Researcher: The target is a bacterial HIT domain-containing protein: MPIDATLPYDDANIFARILRGEIPCTRVYEDDHALAFNDINPQAPHHVLVIPTGRYVSWDDFSANASDAEISGFVRAVGAVARAAGLVEPGYRLLANVGGDAHQEVPHLHVHIFGGRPLGPMLAR

The starting binder is a nanobody of 115 residues: QVQLQESGGGLVQPGGSLRLSCAASGSISRFLGIGWYRQPPGKQREWVATILNGGSTNYADSVKGRFAISRDNAKNTVYLQMNDLKPEDTAVYYCNAFTYSSESWGQGTQVTVSS

Predicted complex (target, then binder):
Amino acid sequence: MPIDATLPYDDANIFARILRGEIPCTRVYEDDHALAFNDINPQAPHHVLVIPTGRYVSWDDFSANASDAEISGFVRAVGAVARAAGLVEPGYRLLANVGGDAHQEVPHLHVHIFGGRPLGPMLAR
Amino acid sequence: QVQLQESGGGLVQPGGSLRLSCAASGSISRFLGIGWYRQPPGKQREWVATILNGGSTNYADSVKGRFAISRDNAKNTVYLQMNDLKPEDTAVYYCNAFTYSSESWGQGTQVTVSS
């Protein structure tokens, strides 16, 4: 079910639990600002989620409220993950869903990295 | 709505074993995962173990090597095998089933480890 991304951050969400080590994941990158792990329901040969370590419900929350250091660190981590996966040359897609119309299901900012095959047109249909 | 019911708690001596069950009223394969939490007397609820739909598991450091979580999809049940029990394991144990955006809790089962 999509979430209301305007609500306060809820520490019970599954990505907060992943950050605390309560839920296992296949980690592919970690630093002070970001954690990246494989999506458990991959939609492409490469499907990685990158999340900030801070408590931000959505891209809107993050862009409005995160520090310059947090923003810079997170964005650089997303790039590092894509490079380490060998996706720069063939190309990849970044996607962040915000709120109900975009079907955001977890109230913790996550950026999808999709790659490893032709991904087709965005929002065609 | 899926309902969860824990069972298998009781009084046990230090060093003993118990097996907790978390029975679901519907299919557990619809969840991303199921976990066990516990609330010791006078303390906040704390995480114990998690099993994902695909079988991956993780454990709190305080129980690693002593507890084992498992699942039986045909019976819609998740188990917590608790070995080498210690007085600090005394708590009400809860199971928690979660999806991306929602969760369900059981009612809890009391485990008491006392000499």

Where do they meet?

Modeller: The structures and outcomes here are computed predictions, plausible but never measured. Numbering is sequential along each chain, with no antibody scheme. The binder's CDR2 and nearby framework lie against the target's loop from G21 to P24. CDR3 reaches the target's helical I14 and R17, plus loop residues M1, I23, N41, E105 and V106, while CDR1 touches target I40. Each trial is compared with the parent, the best design so far.

Researcher: What does L52F do in CDR2?

Modeller: It is predicted to impair binding severely. Leucine rests against target P24, whereas the phenylalanine variant cannot be placed reliably. The aromatic ring may be too bulky here.

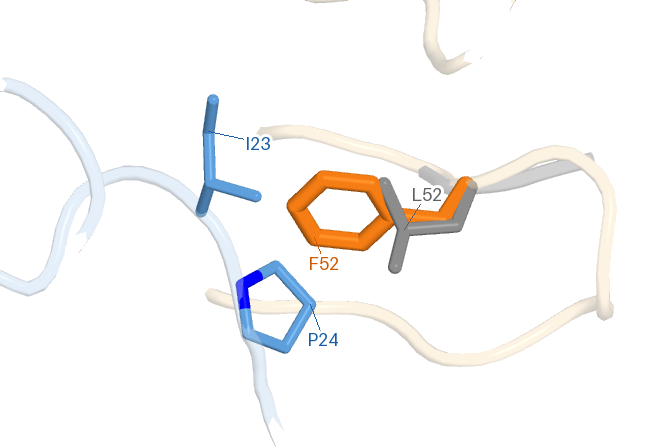
L52F overlaid on the parent's pose, with the old side chain gray, the new one orange, and target I23 and P24 blue. Only one of the repeated predictions is pictured each time, with dashes for its possible hydrogen bonds; the text goes by what most predictions agree on, which may be fewer bonds.

Researcher: And L52I/Y100R?

Modeller: The modelled interface improves, and this becomes the parent. Isoleucine keeps the contact with target P24. In CDR3, arginine lies against target I14, E105 and V106 as tyrosine does, but trades a hydrogen bond to N41 for a salt bridge with D39. A long, positively charged side chain plausibly suits this partly greasy, partly acidic patch, though the trial cannot separate the two substitutions.

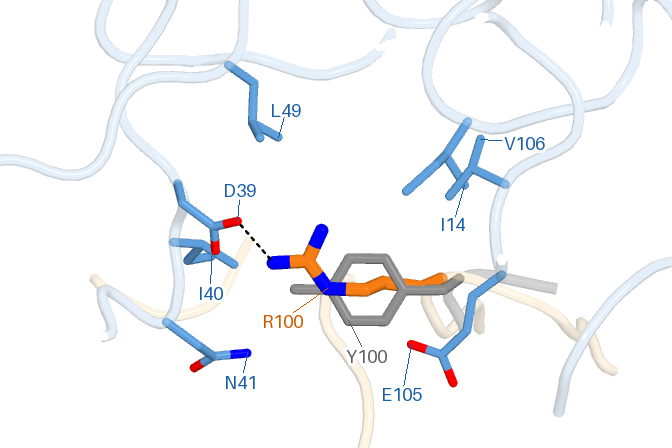
Y100R among target I14, D39, N41, E105 and V106.

Researcher: How about N53S/E103D?

Modeller: The pair is expected to help and is carried forward. Either residue at CDR2 position 53 only grazes target I40, and either acid at CDR3 position 103 forms a salt bridge with target R17. The contacts do not explain the gain.

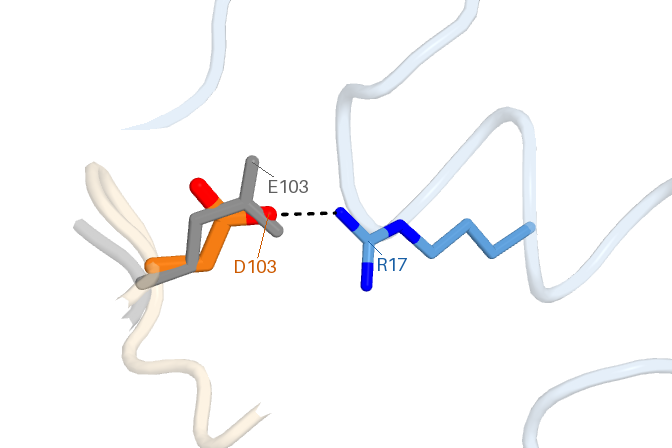
E103D beside target R17.

Researcher: What happens with I52W/F98V?

Modeller: It is predicted to be strongly deleterious. In the parent, I52 meets target P24 and CDR3's F98 covers target I14 and I23, but the variant has no dependable placement. Tryptophan may crowd the loop, valine may leave the two target isoleucines uncovered, or both.

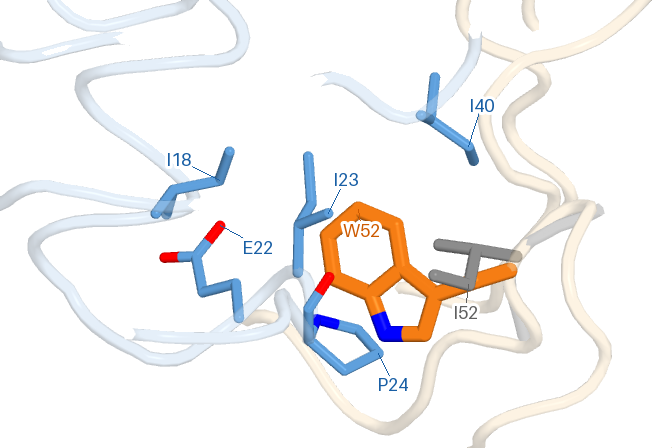
I52W overlaid on the parent's pose, near target E22, I23, P24 and I40.

Researcher: What about D103G?

Modeller: That is expected to hurt greatly. The salt bridge with target R17 disappears, and glycine makes no lasting contact. The binder's framework Y37 gains a hydrogen bond to R17, apparently a poor replacement for a charged partner. Glycine may also loosen CDR3.

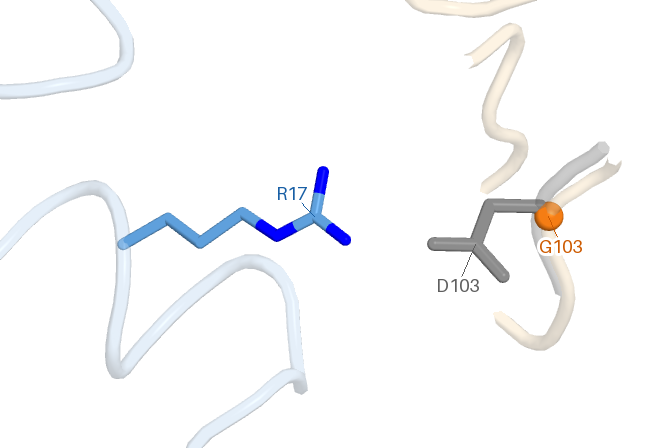
D103G beside target R17.

Researcher: How does N96F/S101M fare?

Modeller: It is far inferior by the score. The parent's N96, in CDR3, hydrogen-bonds to target R17, while its S101 bonds to the backbone of target M1 and touches M1 and E105. The variant's position is too uncertain to assign contacts. Both substitutions remove polar side chains that make hydrogen bonds, so either could be responsible.

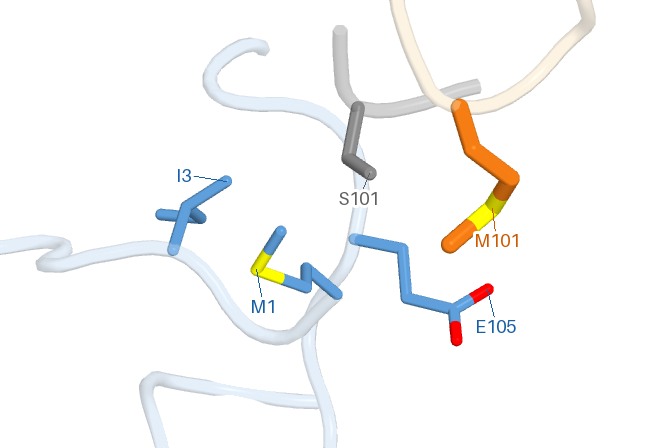
S101M with target M1, I3 and E105.

Researcher: And L32V/I52T?

Modeller: The modelled interface deteriorates. CDR1's L32 brushes target I14, I40 and N41, and the shorter valine holds no steady contact. Threonine still meets target P24. Elsewhere, binder T50 loses its packing against target I23 and P24, and binder S101 its packing against M1. These losses may outweigh new contacts from binder Y37 and F98 to target R17, and a new salt bridge from binder R100 to target E105.

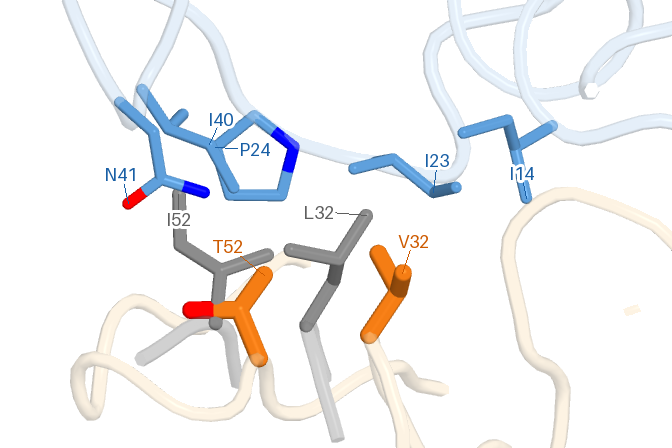
L32V/I52T with target I14, I23, P24, I40 and N41.

Researcher: What comes of S53N/N96H?

Modeller: It is predicted to impair binding greatly. The parent's S53 hardly reaches target I40, while its N96 hydrogen-bonds to target R17. No reliable arrangement emerges for the variant. Histidine may fit poorly beside the arginine, but the reversion at 53 could also contribute.

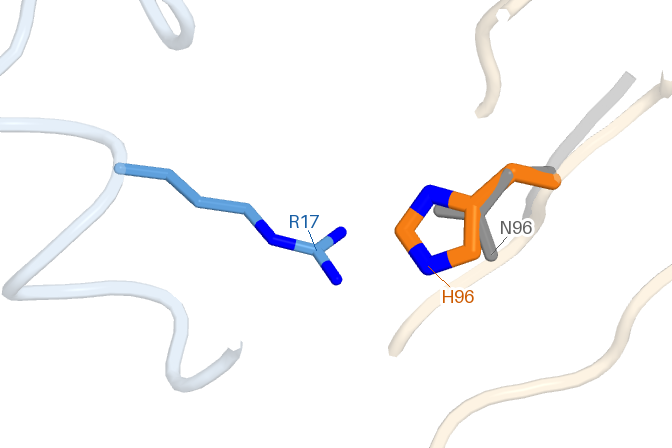
N96H beside target R17.

Researcher: What about S56N/D103G?

Modeller: This is expected to hurt. Asparagine at CDR2 position 56 keeps serine's contact with target P24, while glycine again gives up the salt bridge to target R17, the likely cost. Binder Y37 gains a hydrogen bond to R17 and binder W47 a contact with target G21, evidently without making up the loss.

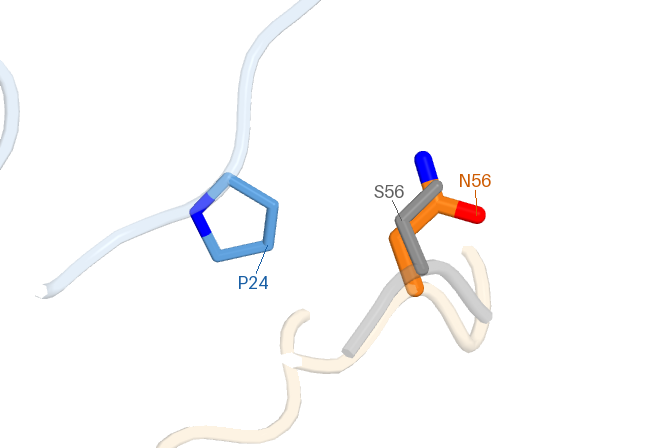
S56N beside target P24.

Researcher: How does L32H/I52V compare?

Modeller: It is inferior by the score. Histidine settles against target I40, replacing leucine's faint contacts with I14, I40 and N41, and valine still touches target P24. The contacts show no clear cause, though a polar ring against I40 or a smaller side chain over P24 could be less favorable.

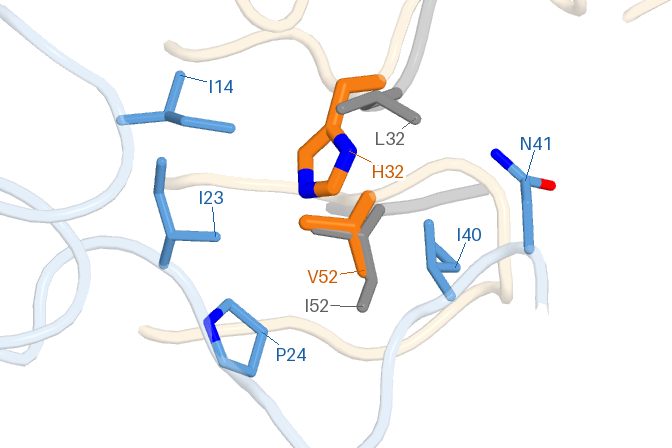
L32H/I52V with target I14, I23, P24, I40 and N41.

Researcher: And S56L/R100N?

Modeller: The combination is predicted to be deleterious. Leucine reaches target C25 as well as P24, and binder W47 picks up target G21. Asparagine at 100 hydrogen-bonds to target E105 and stays against E105 and V106, but loses I14 and the D39 salt bridge. Arginine's reach and charge probably matter more than the added contacts.

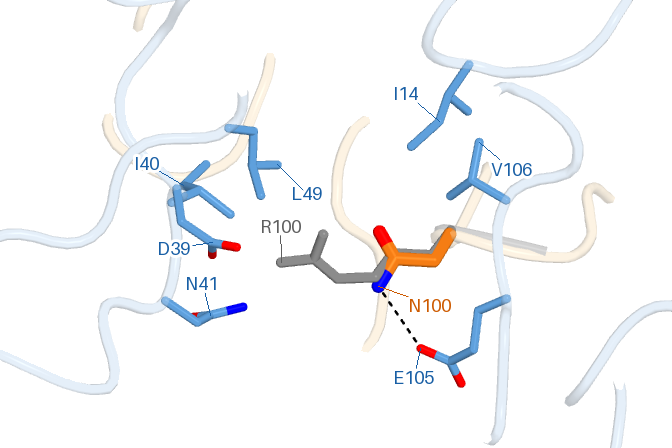
R100N among target I14, D39, E105 and V106.

Researcher: What does L32Y do?

Modeller: It is predicted to be neutral, so the parent stays. Tyrosine lies against target I14 and I40, which leucine only skims. There seems to be room for a ring here, but more contact does not automatically make a better design.

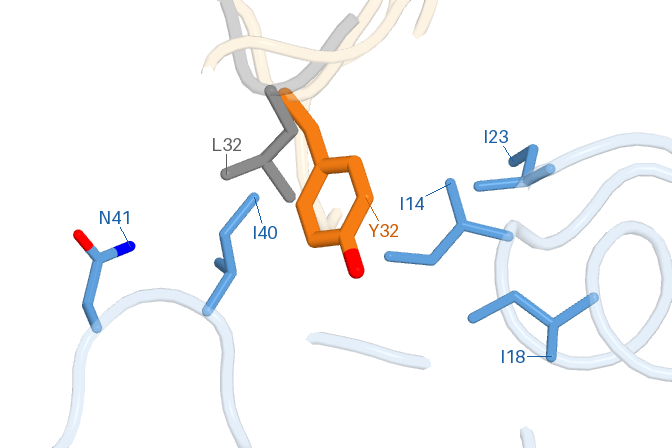
L32Y with target I14, I18, I23, I40 and N41.

Researcher: How about L32V/T99L?

Modeller: The modelled interface deteriorates sharply. Valine again loses the light contacts with target I14, I40 and N41. CDR3 position 99 only grazes target I14 with either side chain, and binder Y37 gains a hydrogen bond to target R17. Such small contact changes do not explain so large a drop.

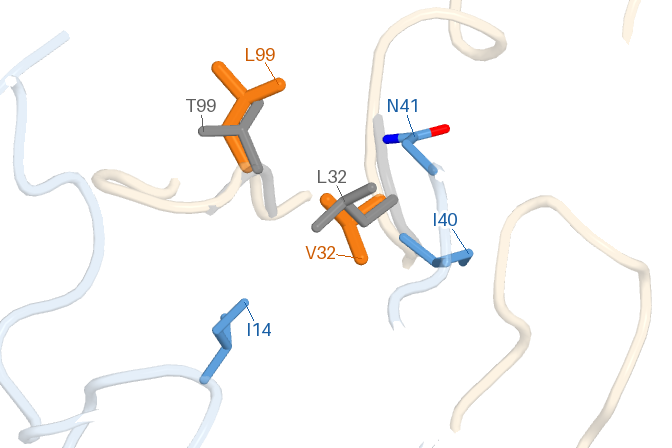
L32V/T99L with target I14, I40 and N41.

Researcher: What happens with F98Y/R100Y?

Modeller: It is predicted to impair binding. Tyrosine at 98 still covers target I14 and I23. Tyrosine at 100 keeps target I14, E105 and V106, but exchanges the D39 salt bridge for a hydrogen bond to N41. Although binder Y37 gains a bond to target R17, the lost charge pair, or a hydroxyl near the isoleucines, may cost more.

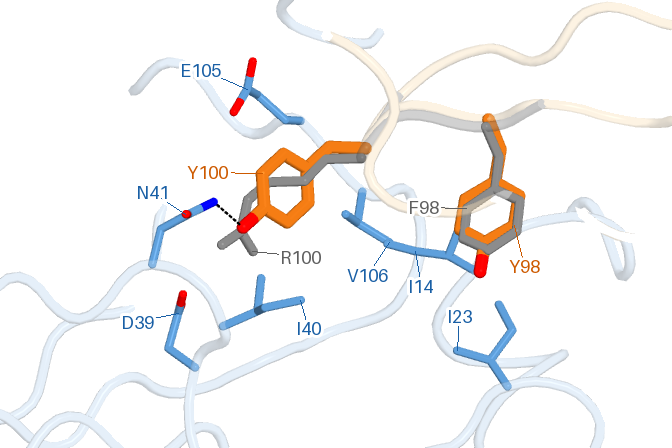
F98Y/R100Y with target I14, I23, D39, N41, E105 and V106.

Researcher: And T57L/R100Y?

Modeller: By the score, it is inferior to the parent. CDR2 position 57 scarcely meets target P24 before or after. Tyrosine at 100 keeps target I14 and V106, loses E105, and hydrogen-bonds to D39. This suggests that a neutral bond to D39 is worth less than a salt bridge, although T57L may share the blame.

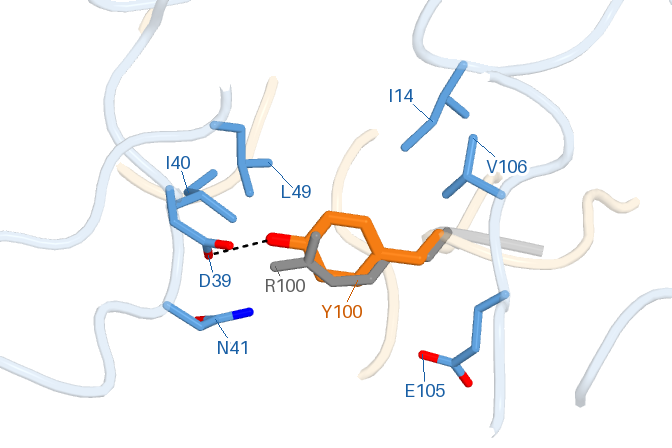
R100Y among target I14, D39, E105 and V106.

Researcher: What about N58D/N96Q?

Modeller: That is expected to hurt badly. The parent's N58, in CDR2, touches target P24 and hydrogen-bonds to the G21 backbone, and its N96 bonds to target R17. The variant cannot be positioned with confidence. Aspartate lacks asparagine's ability to donate a hydrogen bond, and glutamine may be too long at 96, but neither idea is tested alone.

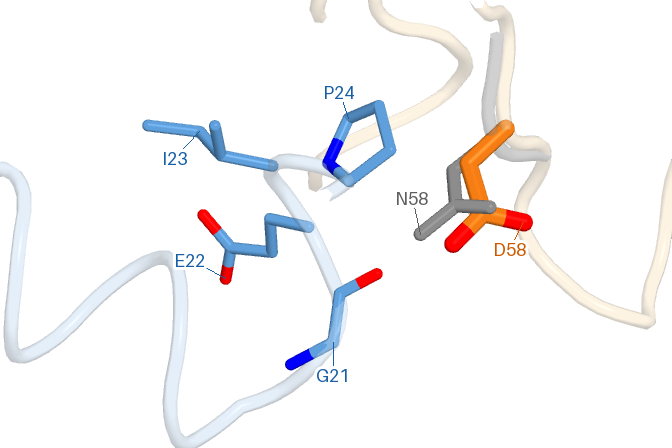
N58D overlaid on the parent's pose, with target G21, E22, I23 and P24.

Researcher: How does N96D fare?

Modeller: It is predicted to be beneficial and joins the parent. The hydrogen bond to target R17 becomes a salt bridge, so that arginine now pairs with both D96 and D103 of the binder. Aspartate adds charge while keeping asparagine's size, which seems to outweigh the loss of binder Y37's hydrogen bond to target E22.

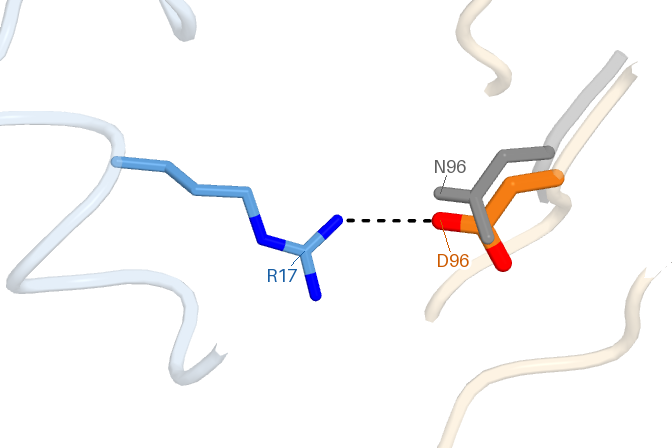
N96D beside target R17.

Researcher: What does I52R do?

Modeller: It is far inferior by the score. Arginine keeps the contact with target P24, adds I23 and hydrogen-bonds to the P24 backbone, while binder S101 loses its packing against target E105. The contacts alone do not account for the drop. Holding a large, charged side chain against a nonpolar patch may be costly.

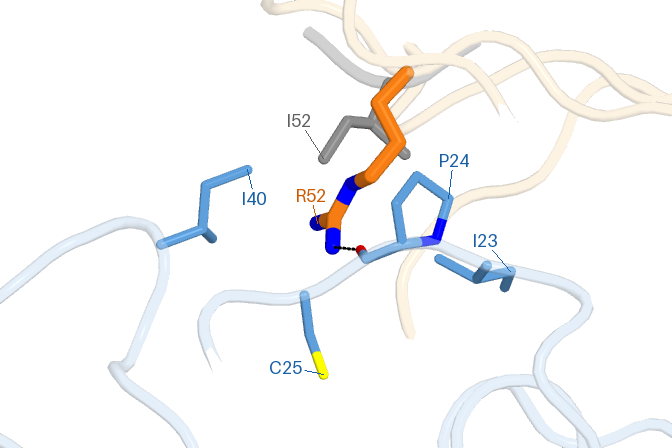
I52R with target I23, P24, C25 and I40.

Researcher: And D96N/R100Y?

Modeller: The modelled interface deteriorates greatly. The salt bridges to target R17 and D39 both become hydrogen bonds, though tyrosine retains target I14, E105 and V106, and binder W47 gains a bond to the target's E22 backbone. D96N undoes a substitution that helps on its own, and losing the charge at 100 probably adds to the damage.

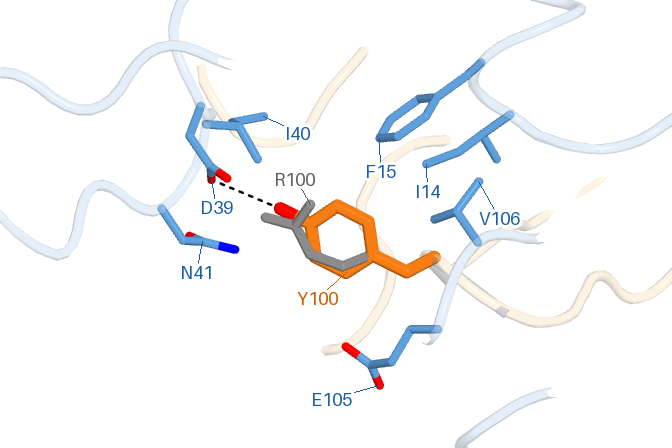
R100Y among target I14, F15, D39, E105 and V106.

Researcher: Which design is best overall?

Modeller: The one carrying L52I/N53S/N96D/Y100R/E103D. It is far superior to the start by the score, and its interface is predicted with moderate confidence. Its sequence is: QVQLQESGGGLVQPGGSLRLSCAASGSISRFLGIGWYRQPPGKQREWVATIISGGSTNYADSVKGRFAISRDNAKNTVYLQMNDLKPEDTAVYYCDAFTRSSDSWGQGTQVTVSS

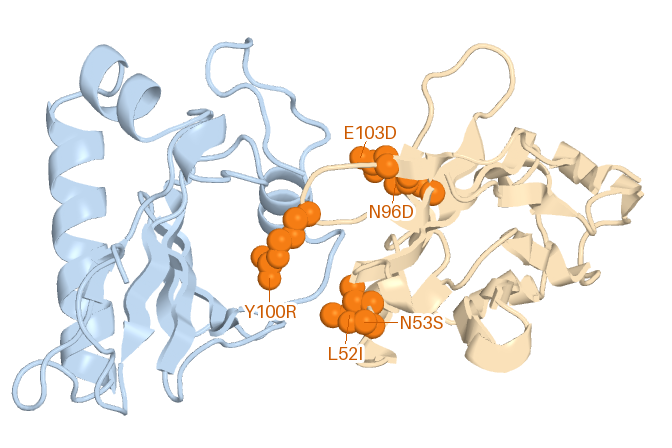
The whole final complex, with the target pale blue, the binder pale orange and side chains that differ from the start as orange spheres.

Researcher: What does this target want from a binder?

Modeller: The predictions favor complementary charges around a hydrophobic contact. Aspartates at binder positions 96 and 103 pair with target R17, each supported by a single substitution. Arginine at 100 reaches target D39 while lying against I14, E105 and V106, though its evidence comes only from paired substitutions. Phenylalanine at 98 covers target I14 and I23.

Along the target's G21 to P24 loop, they favor a medium-sized aliphatic side chain such as isoleucine at binder position 52. The best design also keeps packing from its W47 and S56, and small polar side chains at T50, N58 and S101 that bond to the target backbone at E22, G21 and M1, respectively.

They disfavor aromatic residues or arginine at 52 and the loss of any of the salt bridges. Larger side chains at 96 and valine at 32 also look unwise, although these appear only alongside other substitutions. Extra contact alone, as with tyrosine at 32, brings no predicted gain.